# Fitting a helical minibinder to a DUF1566 domain

The surface at issue in this study was a patch of strands and adjoining loops on a DUF1566 domain-containing protein from the Burkholderia cepacia complex. Tyrosine and tryptophan were prominent in the strands, while the loops were rich in aspartate.

Target sequence: MQIQLPTLADGEIYLGGFVDKNGDVTHTILLPGDNDRGTWQEQMDWAKSIGGDLPTRAELVIAYEQHRDLFEKAAYWSNTPDDDPDYAGWAWYQYFDIGGQNDYPQSYELRARAVRRLSI

The binder was a 72-residue miniprotein with two helices joined by a loop.

Starting sequence: MSKKEEIEERMAEELEFFNEVISEKYRKLLRSEDGDDDEEEEEFREWLKEFRKQFRRDIKAAMEEFQELMEE

Here is the predicted structure of the unmutated complex.
């Protein structure tokens, strides 16, 4: 059985497929564009404005492992706010050197790239 | 440069420093030839836990300072 990959527009990069517990596959595609400064909300809005979303933490791990040359060596916002009550108003980022993930206040600026998702 | 801009610049610098220190320490871990990788990995995890706590405290302190300036 061959997995069918989605058709990509110019400048789009396939990040991967995520299979849920029901066996449904969601394909994540990295969109062109790198927005070099923005608060978490500004970057969320920017990603939506170009037809996408900020990546999840899992999607950023894939981007780091397989496509880190497409990112600056800097922190990039995820779409995931911190759910710790002591850190309300923080969100997670991925660092793109040899990186891990951590959180940072949503009111300060980091970079972002956007993804789109397609269920087949 | 205003005090607000100075605090923001310091926070950005702390973020870069924090991530660079982690990256460098992780690179050293990956280059290790020691056959006792589990012990070195556990030491790294414990160090990272404490380093992350310190980073979060420092950032919260800077946020509180920034918030105080916004109340003027």
């Amino acid at each position: 059985m061959q997995i069918q990959l989605p058709t990509l527009a110019d400048g789009e990069i396939y990040l991967g497929g995520f299979v849920d517990k029901n066996g449904d596959v969601t394909h994540t595609i990295l969109l062109p564009g790198d927005n070099d400064r923005g608060t978490w909300q500004e970057q969320m809005d920017w990603a939506k404005s170009i037809g996408g979303d900020l990546p999840t933490r899992a999607e950023l791990v894939i981007a780091y492992e397989q496509h880190r040359d497409l990112f600056e060596k800097a922190a990039y916002w995820s779409n995931t706010p911190d759910d710790d009550p002591d850190y309300a108003g923080w969100a997670w980022y991925q660092y793109f050197d040899i990186g891990g993930q951590n959180d940072y206040p949503q009111s300060y600026e980091l970079r972002a790239r956007a993804v789109r998702r397609l269920s087949i | 440069m205003s005090k607000k801009e100075e605090i923001e610049e310091r926070m950005a610098e702390e973020l870069e420093f924090f991530n660079e220190v982690i990256s460098e320490k992780y690179r050293k871990l990956l280059r290790s030839e020691d056959g006792d990788d589990d012990e070195e990995e556990e030491e790294f995890r414990e160090w990272l836990k404490e380093f992350r706590k310190q980073f979060r405290r420092d950032i919260k302190a800077a946020m509180e300072e920034f918030q105080e300036l916004m109340e003027e």

Every structure and every effect on binding described here was computed, and none was measured. The starting design had no reliably predicted position on the target. A script chose the changes and applied each set to the best design so far, called the baseline.

## Mutant 1: F18→R/R56→Q

F18→R/R56→Q left the binder's predicted hold on the target looser than the baseline's. Helix 1 exchanged an aromatic ring for a positive charge, and helix 2 lost a positive charge. Neither design could be placed with confidence, so no contact explained the result.

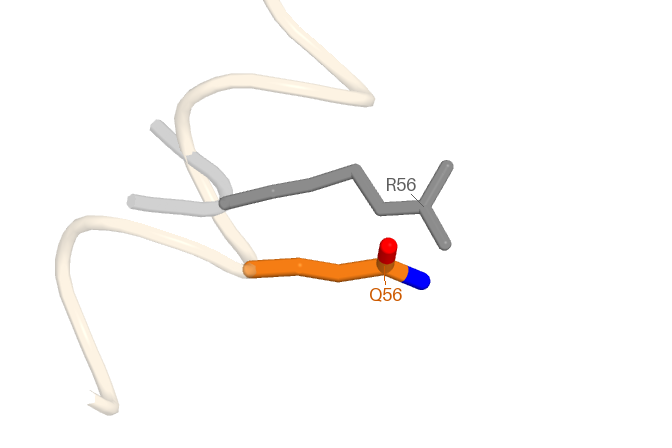
R56→Q, with the old binder laid onto the new pose, the old side chain gray and the new one orange; target residues, blue in close-ups, are too distant to appear here. Throughout, dashed lines are the polar contacts of just the one model drawn; the text goes by what most predictions agree on, which may be fewer bonds.

## Mutant 2: N19→L/E20→Y/R52→P/F55→T

With N19→L/E20→Y/R52→P/F55→T applied, predicted binding was reduced. Proline lacks the backbone hydrogen that a helix needs and may have distorted helix 2, but there was no dependable interface to examine.

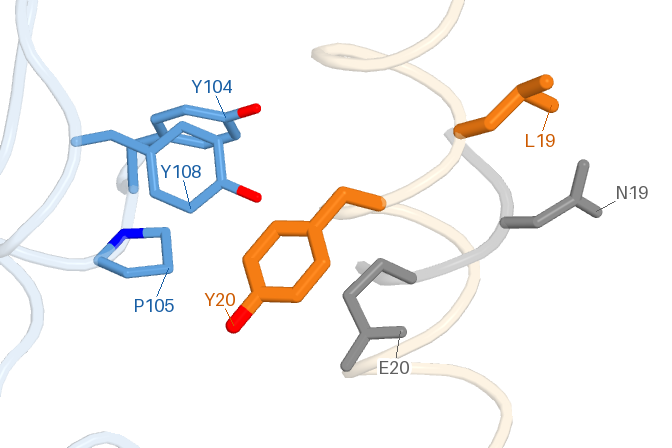
E20→Y/N19→L beside target Y104, P105 and Y108, with the old binder laid onto the new pose.

## Mutant 3: F18→Q/N19→L/I59→S/M63→F

The computed reading of F18→Q/N19→L/I59→S/M63→F was a probable loss in affinity. Each helix gave up a hydrophobic side chain for a polar one, at positions 18 and 59. The binder's placement remained uncertain, as did the cause of the loss.

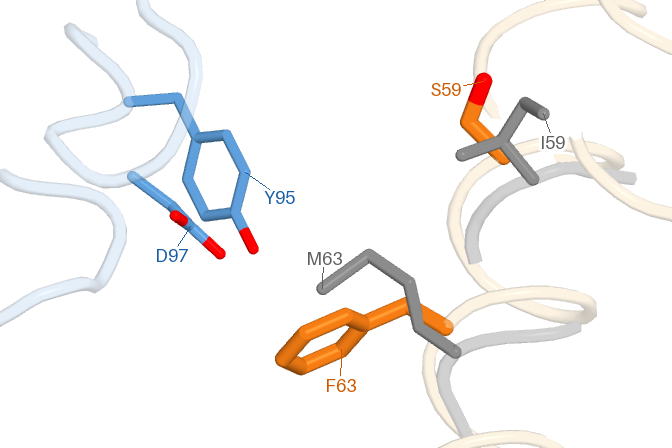
I59→S/M63→F near target Y95 and D97, with the old binder superimposed on the new pose.

## Mutant 4: E8→D/A12→S/E20→D/R56→M

The E8→D/A12→S/E20→D/R56→M mutant was expected to bind more weakly than the baseline. Aspartate and serine favor helices less than glutamate and alanine do, so helix 1 may have been destabilized. Again, no trustworthy contacts emerged.

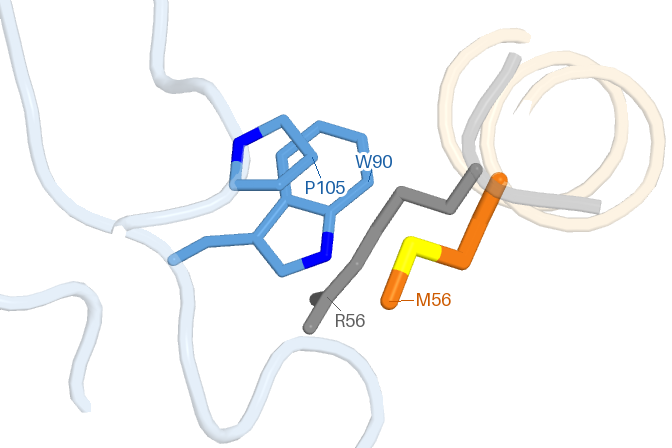
R56→M near target W90 and P105, with the old binder laid onto the new pose.

## Mutant 5: M11→R/R56→W

For predicted binding, M11→R/R56→W was harmful. Adding a charge to helix 1 and a large ring to helix 2 produced no settled arrangement from which to infer a reason. The starting design remained the baseline.

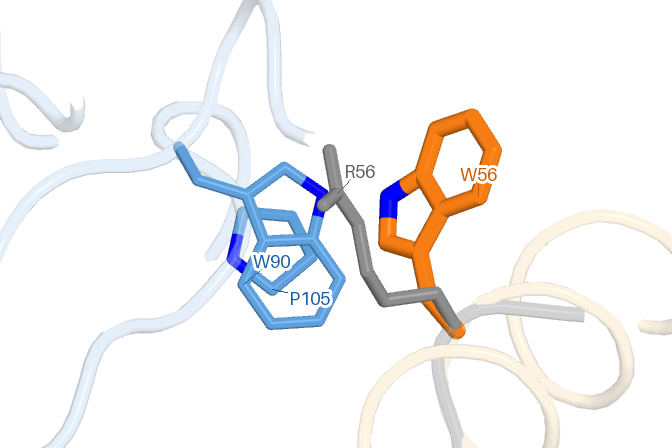
R56→W near target W90 and P105, with the old binder superimposed on the new pose.

## Mutant 6: L15→F/I59→V

The prediction flagged L15→F/I59→V as a large gain in affinity. The binder now took up a well-defined position. On helix 1, F15 nestled against target A75, Y93, Y104 and L110. On helix 2, V59 rested on target W90, Y104 and P105.

Phenylalanine offers a broader, flatter face than leucine, which plausibly suited a site lined with tyrosines and aliphatic groups. Valine keeps the branching of isoleucine with one carbon fewer, and may have fitted the neighboring rings more closely. The credit could not be divided, and both changes entered the baseline.

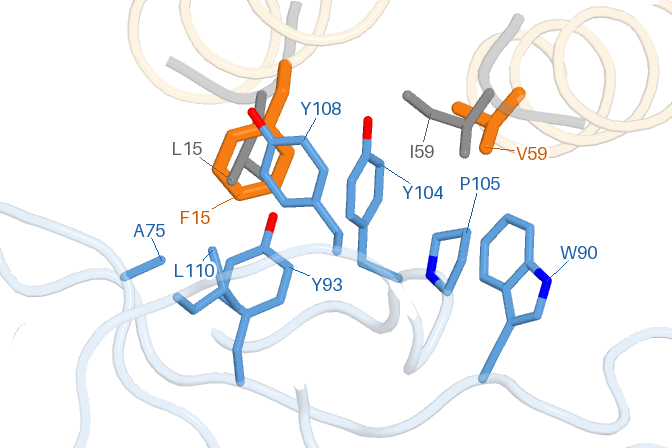
L15→F/I59→V among target A75, W90, Y93, Y104, P105, Y108 and L110.

## Mutant 7: E8→Y/F18→Y

E8→Y/F18→Y left the modelled grip on the target far looser. In the baseline, binder E8 had made no lasting contact, while F18 lay against target N102. The mutant lost its defined position altogether. A hydroxyl added at position 18 could have been costly if buried without a partner, although that change was not tested alone.

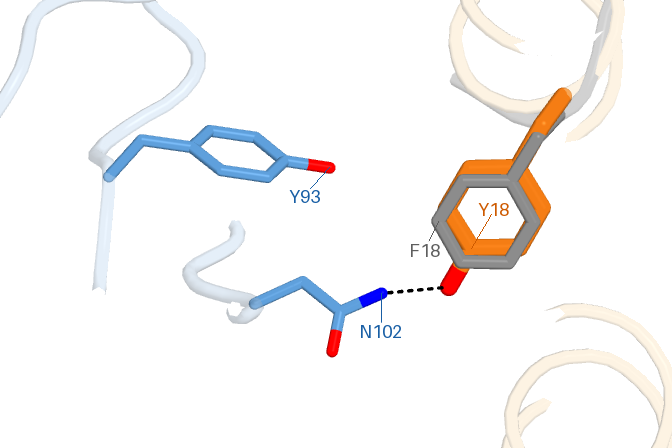
F18→Y beside target Y93 and N102.

## Mutant 8: R27→M/R56→L

With R27→M/R56→L in place, computed binding was greatly reduced. Binder R27, on helix 1, had formed a salt bridge with target D97. Binder R56, on helix 2, had paired with target D82 and D103 while lying against Y87 and W90.

Arginine suits such mixed surroundings because it can both pair with carboxylates and rest on aromatic rings. The hydrophobic replacements offered no charge, which may explain why the mutant could not be placed reliably.

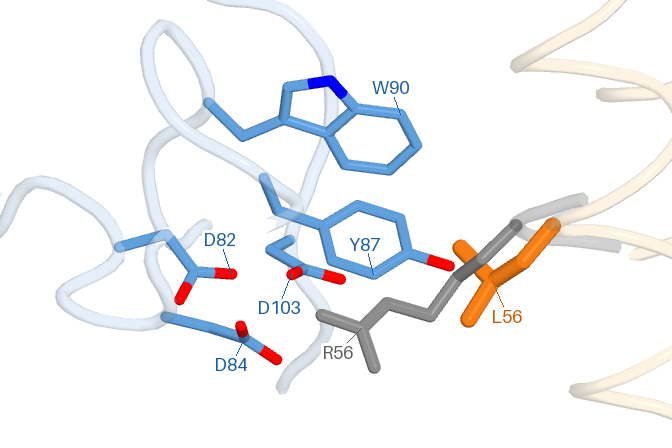
R56→L among target D82, D84, Y87, W90 and D103, with the mutant laid onto the earlier pose.

## Mutant 9: E8→Y/I22→V/S32→A/M63→D

E8→Y/I22→V/S32→A/M63→D read as a gain in predicted affinity. Where binder E8 had been idle, Y8 leaned on target Y108 and hydrogen-bonded to the side chain and backbone of E109. On helix 2, D63 kept the contact that methionine had made with target P105 and added a hydrogen bond to S107. Binder I22 had only grazed target N102, and V22 made no lasting contact. Loop position 32 stayed out of the interface.

Elsewhere, binder A12 met target Y108, binder Q67 hydrogen-bonded to target S107, and binder E20 no longer sat close to the like-charged target D97. Added contact and relieved repulsion could both have helped. The presence of Y8 here also suggested that F18→Y had been the liability in mutant 7. All four changes were carried forward.

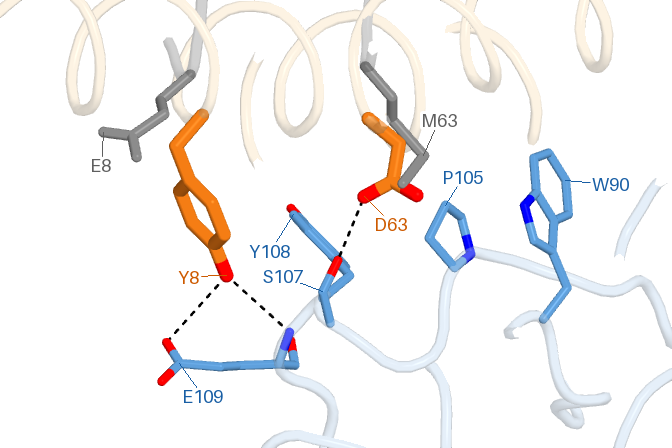
M63→D/E8→Y with target W90, P105, S107, Y108 and E109.

## Mutant 10: R56→G/V59→R

The R56→G/V59→R mutant was expected to bind far more weakly than the baseline. Glycine removed the side chain that had bridged target D82 and D103. Arginine at 59 put a long, charged group where compact valine had met target W90, Y104 and P105. No convincing complex remained, suggesting that an arginine one turn along the helix could not make up for these losses.

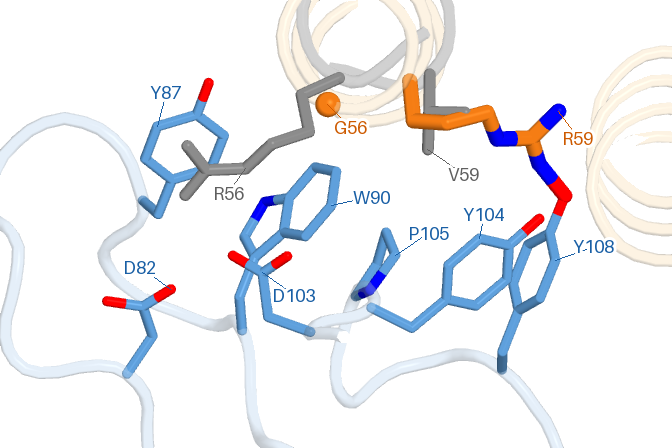
V59→R/R56→G among target D82, Y87, W90, D103, Y104, P105 and Y108.

## Mutant 11: F15→M/N19→L

F15→M/N19→L was very harmful to modelled binding. Binder F15 had been in contact with target A75, Y93, Y104, Y108 and L110. One turn away, N19 had hydrogen-bonded to target Y93 and rested on Y95. Methionine lacks a rigid ring, and the leucine side chain cannot hydrogen-bond. Either shortcoming might have cost the binder its defined position.

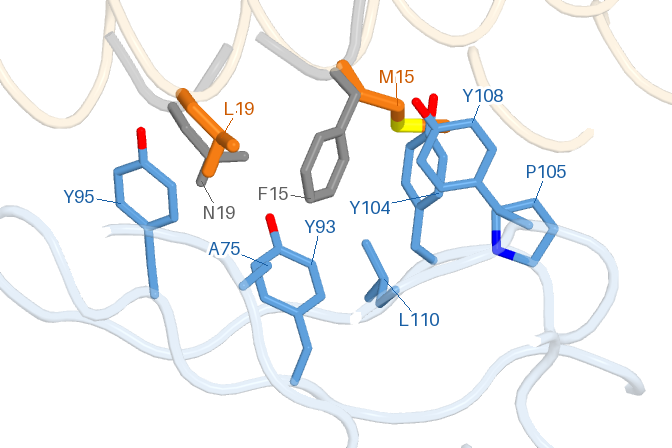
F15→M/N19→L near target A75, Y93, Y95, Y104, Y108 and L110, with the mutant laid onto the earlier pose.

## Mutant 12: F15→L/R56→K/K60→N/F66→H

F15→L/R56→K/K60→N/F66→H was flagged for a large predicted loss of affinity. The binder's placement again became uncertain. Position 15 lost its ring, and lysine at 56 kept the charge but lacked the flat guanidinium group of arginine. Binder K60 had reached the backbone of target D86 with a hydrogen bond and lain along Y87, perhaps too long a span for asparagine. Binder F66 had merely brushed target S107, making its replacement the least obvious cause.

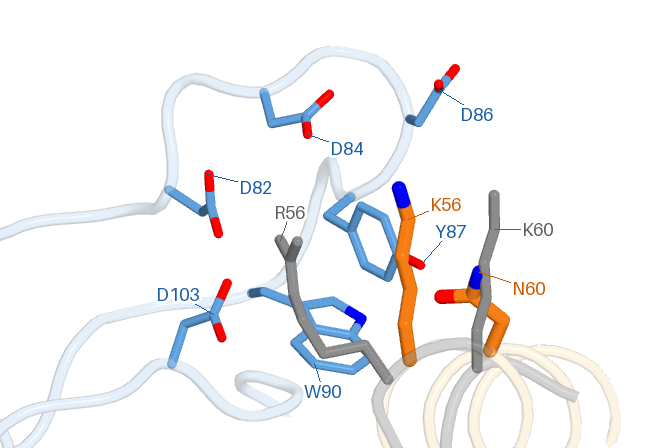
R56→K/K60→N among target D82, D84, D86, Y87, W90 and D103, with the mutant superimposed on the earlier pose.

## Mutant 13: N19→D/V59→I

N19→D/V59→I left the predicted hold much looser than the baseline's. Yet binder D19 still hydrogen-bonded to target Y93 and touched Y95, and binder I59 still met target W90, Y104 and P105. Only the packing of binder M11 against target Y108 disappeared, so the contacts did not account for the size of the loss. An added negative charge facing an acidic target, or crowding by isoleucine, were possible reasons.

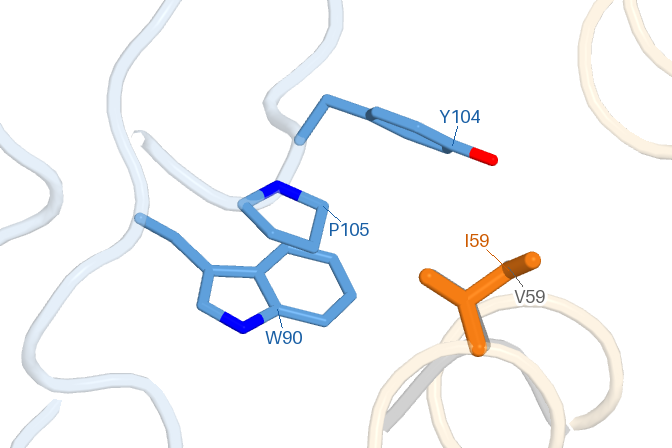
V59→I against target W90, Y104 and P105.

## Mutant 14: M11→D/A12→I

With M11→D/A12→I applied to helix 1, predicted binding fell sharply. Binder D11 kept its backbone hydrogen bond to target Y104 and gained a hydrogen bond to Y108, but lost methionine's contact with P105. Binder I12, like alanine before it, touched target Y108.

Although binder R56 gained packing against target D103, binder Y8 lost its hydrogen bond to the target E109 side chain, F15 parted from target Y108, and R52 lost its salt bridge to target D103. The new charge or bulk may have shifted the binder enough to disturb both helices' contacts.

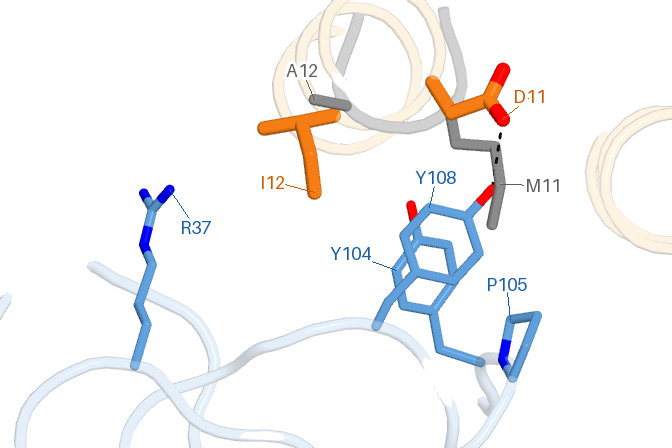
M11→D/A12→I with target R37, Y104, P105 and Y108.

## Mutant 15: M11→F/N19→R/S23→T/R56→N

The computed verdict on M11→F/N19→R/S23→T/R56→N was a large loss in affinity. Along helix 1, larger side chains replaced those touching target P105 and Y108 (from M11), Y93 and Y95 (from N19), and I98 (from S23). On helix 2, neutral asparagine could not supply the salt bridges of R56. Crowding and lost charge were both plausible, but the modelled complex was too uncertain to distinguish them.

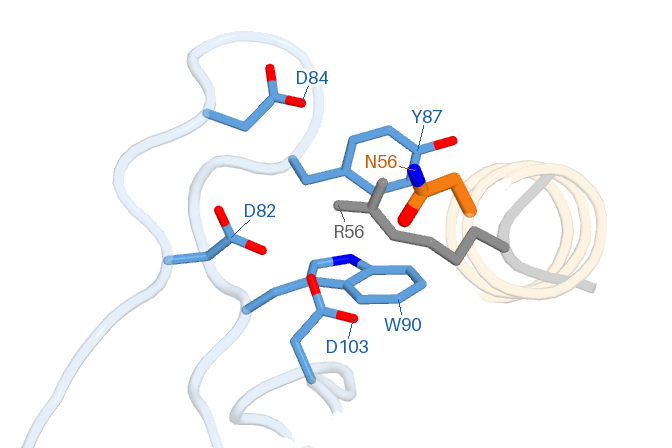
R56→N among target D82, D84, Y87, W90 and D103, with the mutant laid onto the earlier pose.

## Mutant 16: S23→A/F55→H

The S23→A/F55→H mutant was expected to bind more tightly than the baseline. Binder A23 kept serine's contact with target I98, and as a nonpolar, helix-favoring residue it may have been the better partner. Binder F55 had pressed against target Y104, whereas H55 only skimmed N102 and Y104.

Binder Y8 gained a hydrogen bond to target R37, and the backbone of binder F15 gained one to target Y104, while binder D63 lost its bond to target S107. This pattern suggested a small resettling in favor of helix 1. Both changes were kept.

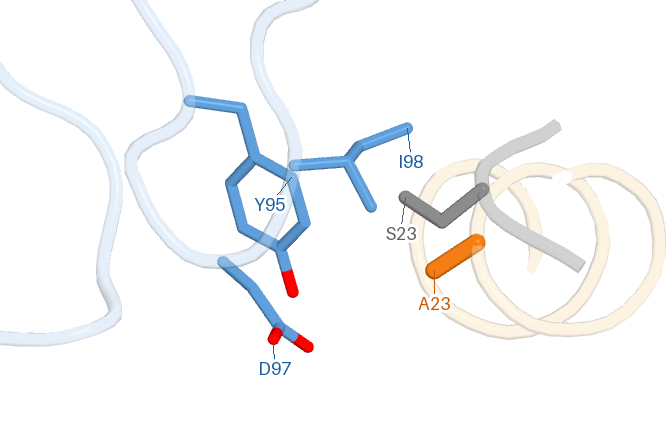
S23→A beside target Y95, D97 and I98.

## The resulting design and the target's preferences

Mutant 16 was the best design overall, with a confidently modelled interface and far better predicted binding than the start. It carried E8→Y/L15→F/I22→V/S23→A/S32→A/F55→H/I59→V/M63→D.

Final sequence: MSKKEEIYERMAEEFEFFNEVVAEKYRKLLRAEDGDDDEEEEEFREWLKEFRKQHRRDVKAADEEFQELMEE

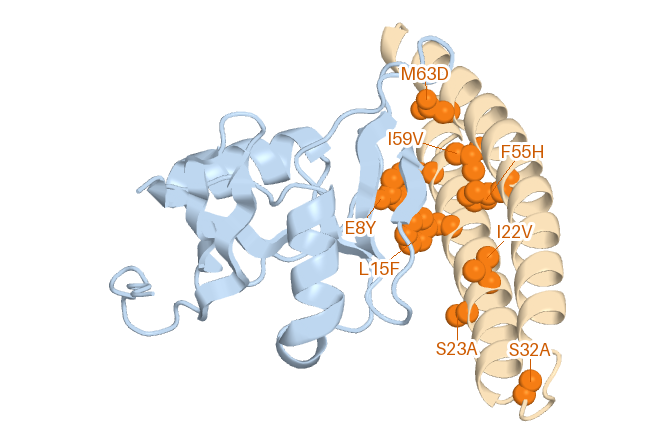
The whole final complex, with the target pale blue, the binder pale orange and the side chains that differ from the start as orange spheres.

Because every mutant combined several changes, the preferences of single positions remained inferences. At the center of the interface, the predictions favored an aromatic ring at binder position 15 and a compact hydrophobic side chain at 59, both meeting target Y104. Along helix 1, they favored a hydrogen-bonding tyrosine at 8, methionine at 11, small residues at 12 and 23, phenylalanine at 18 and a neutral amide at 19.

Around this center, the favored designs answered the target's aspartates with arginines: binder R27 with target D97, R52 with target D103, and R56 with target D82 and D103. Binder K60 added a long reach to the target's loop backbone. The predictions disfavored every mutant that replaced R56, even with lysine, as well as those that removed the ring at 15, enlarged valine 59, or put a charge at 11 or 19.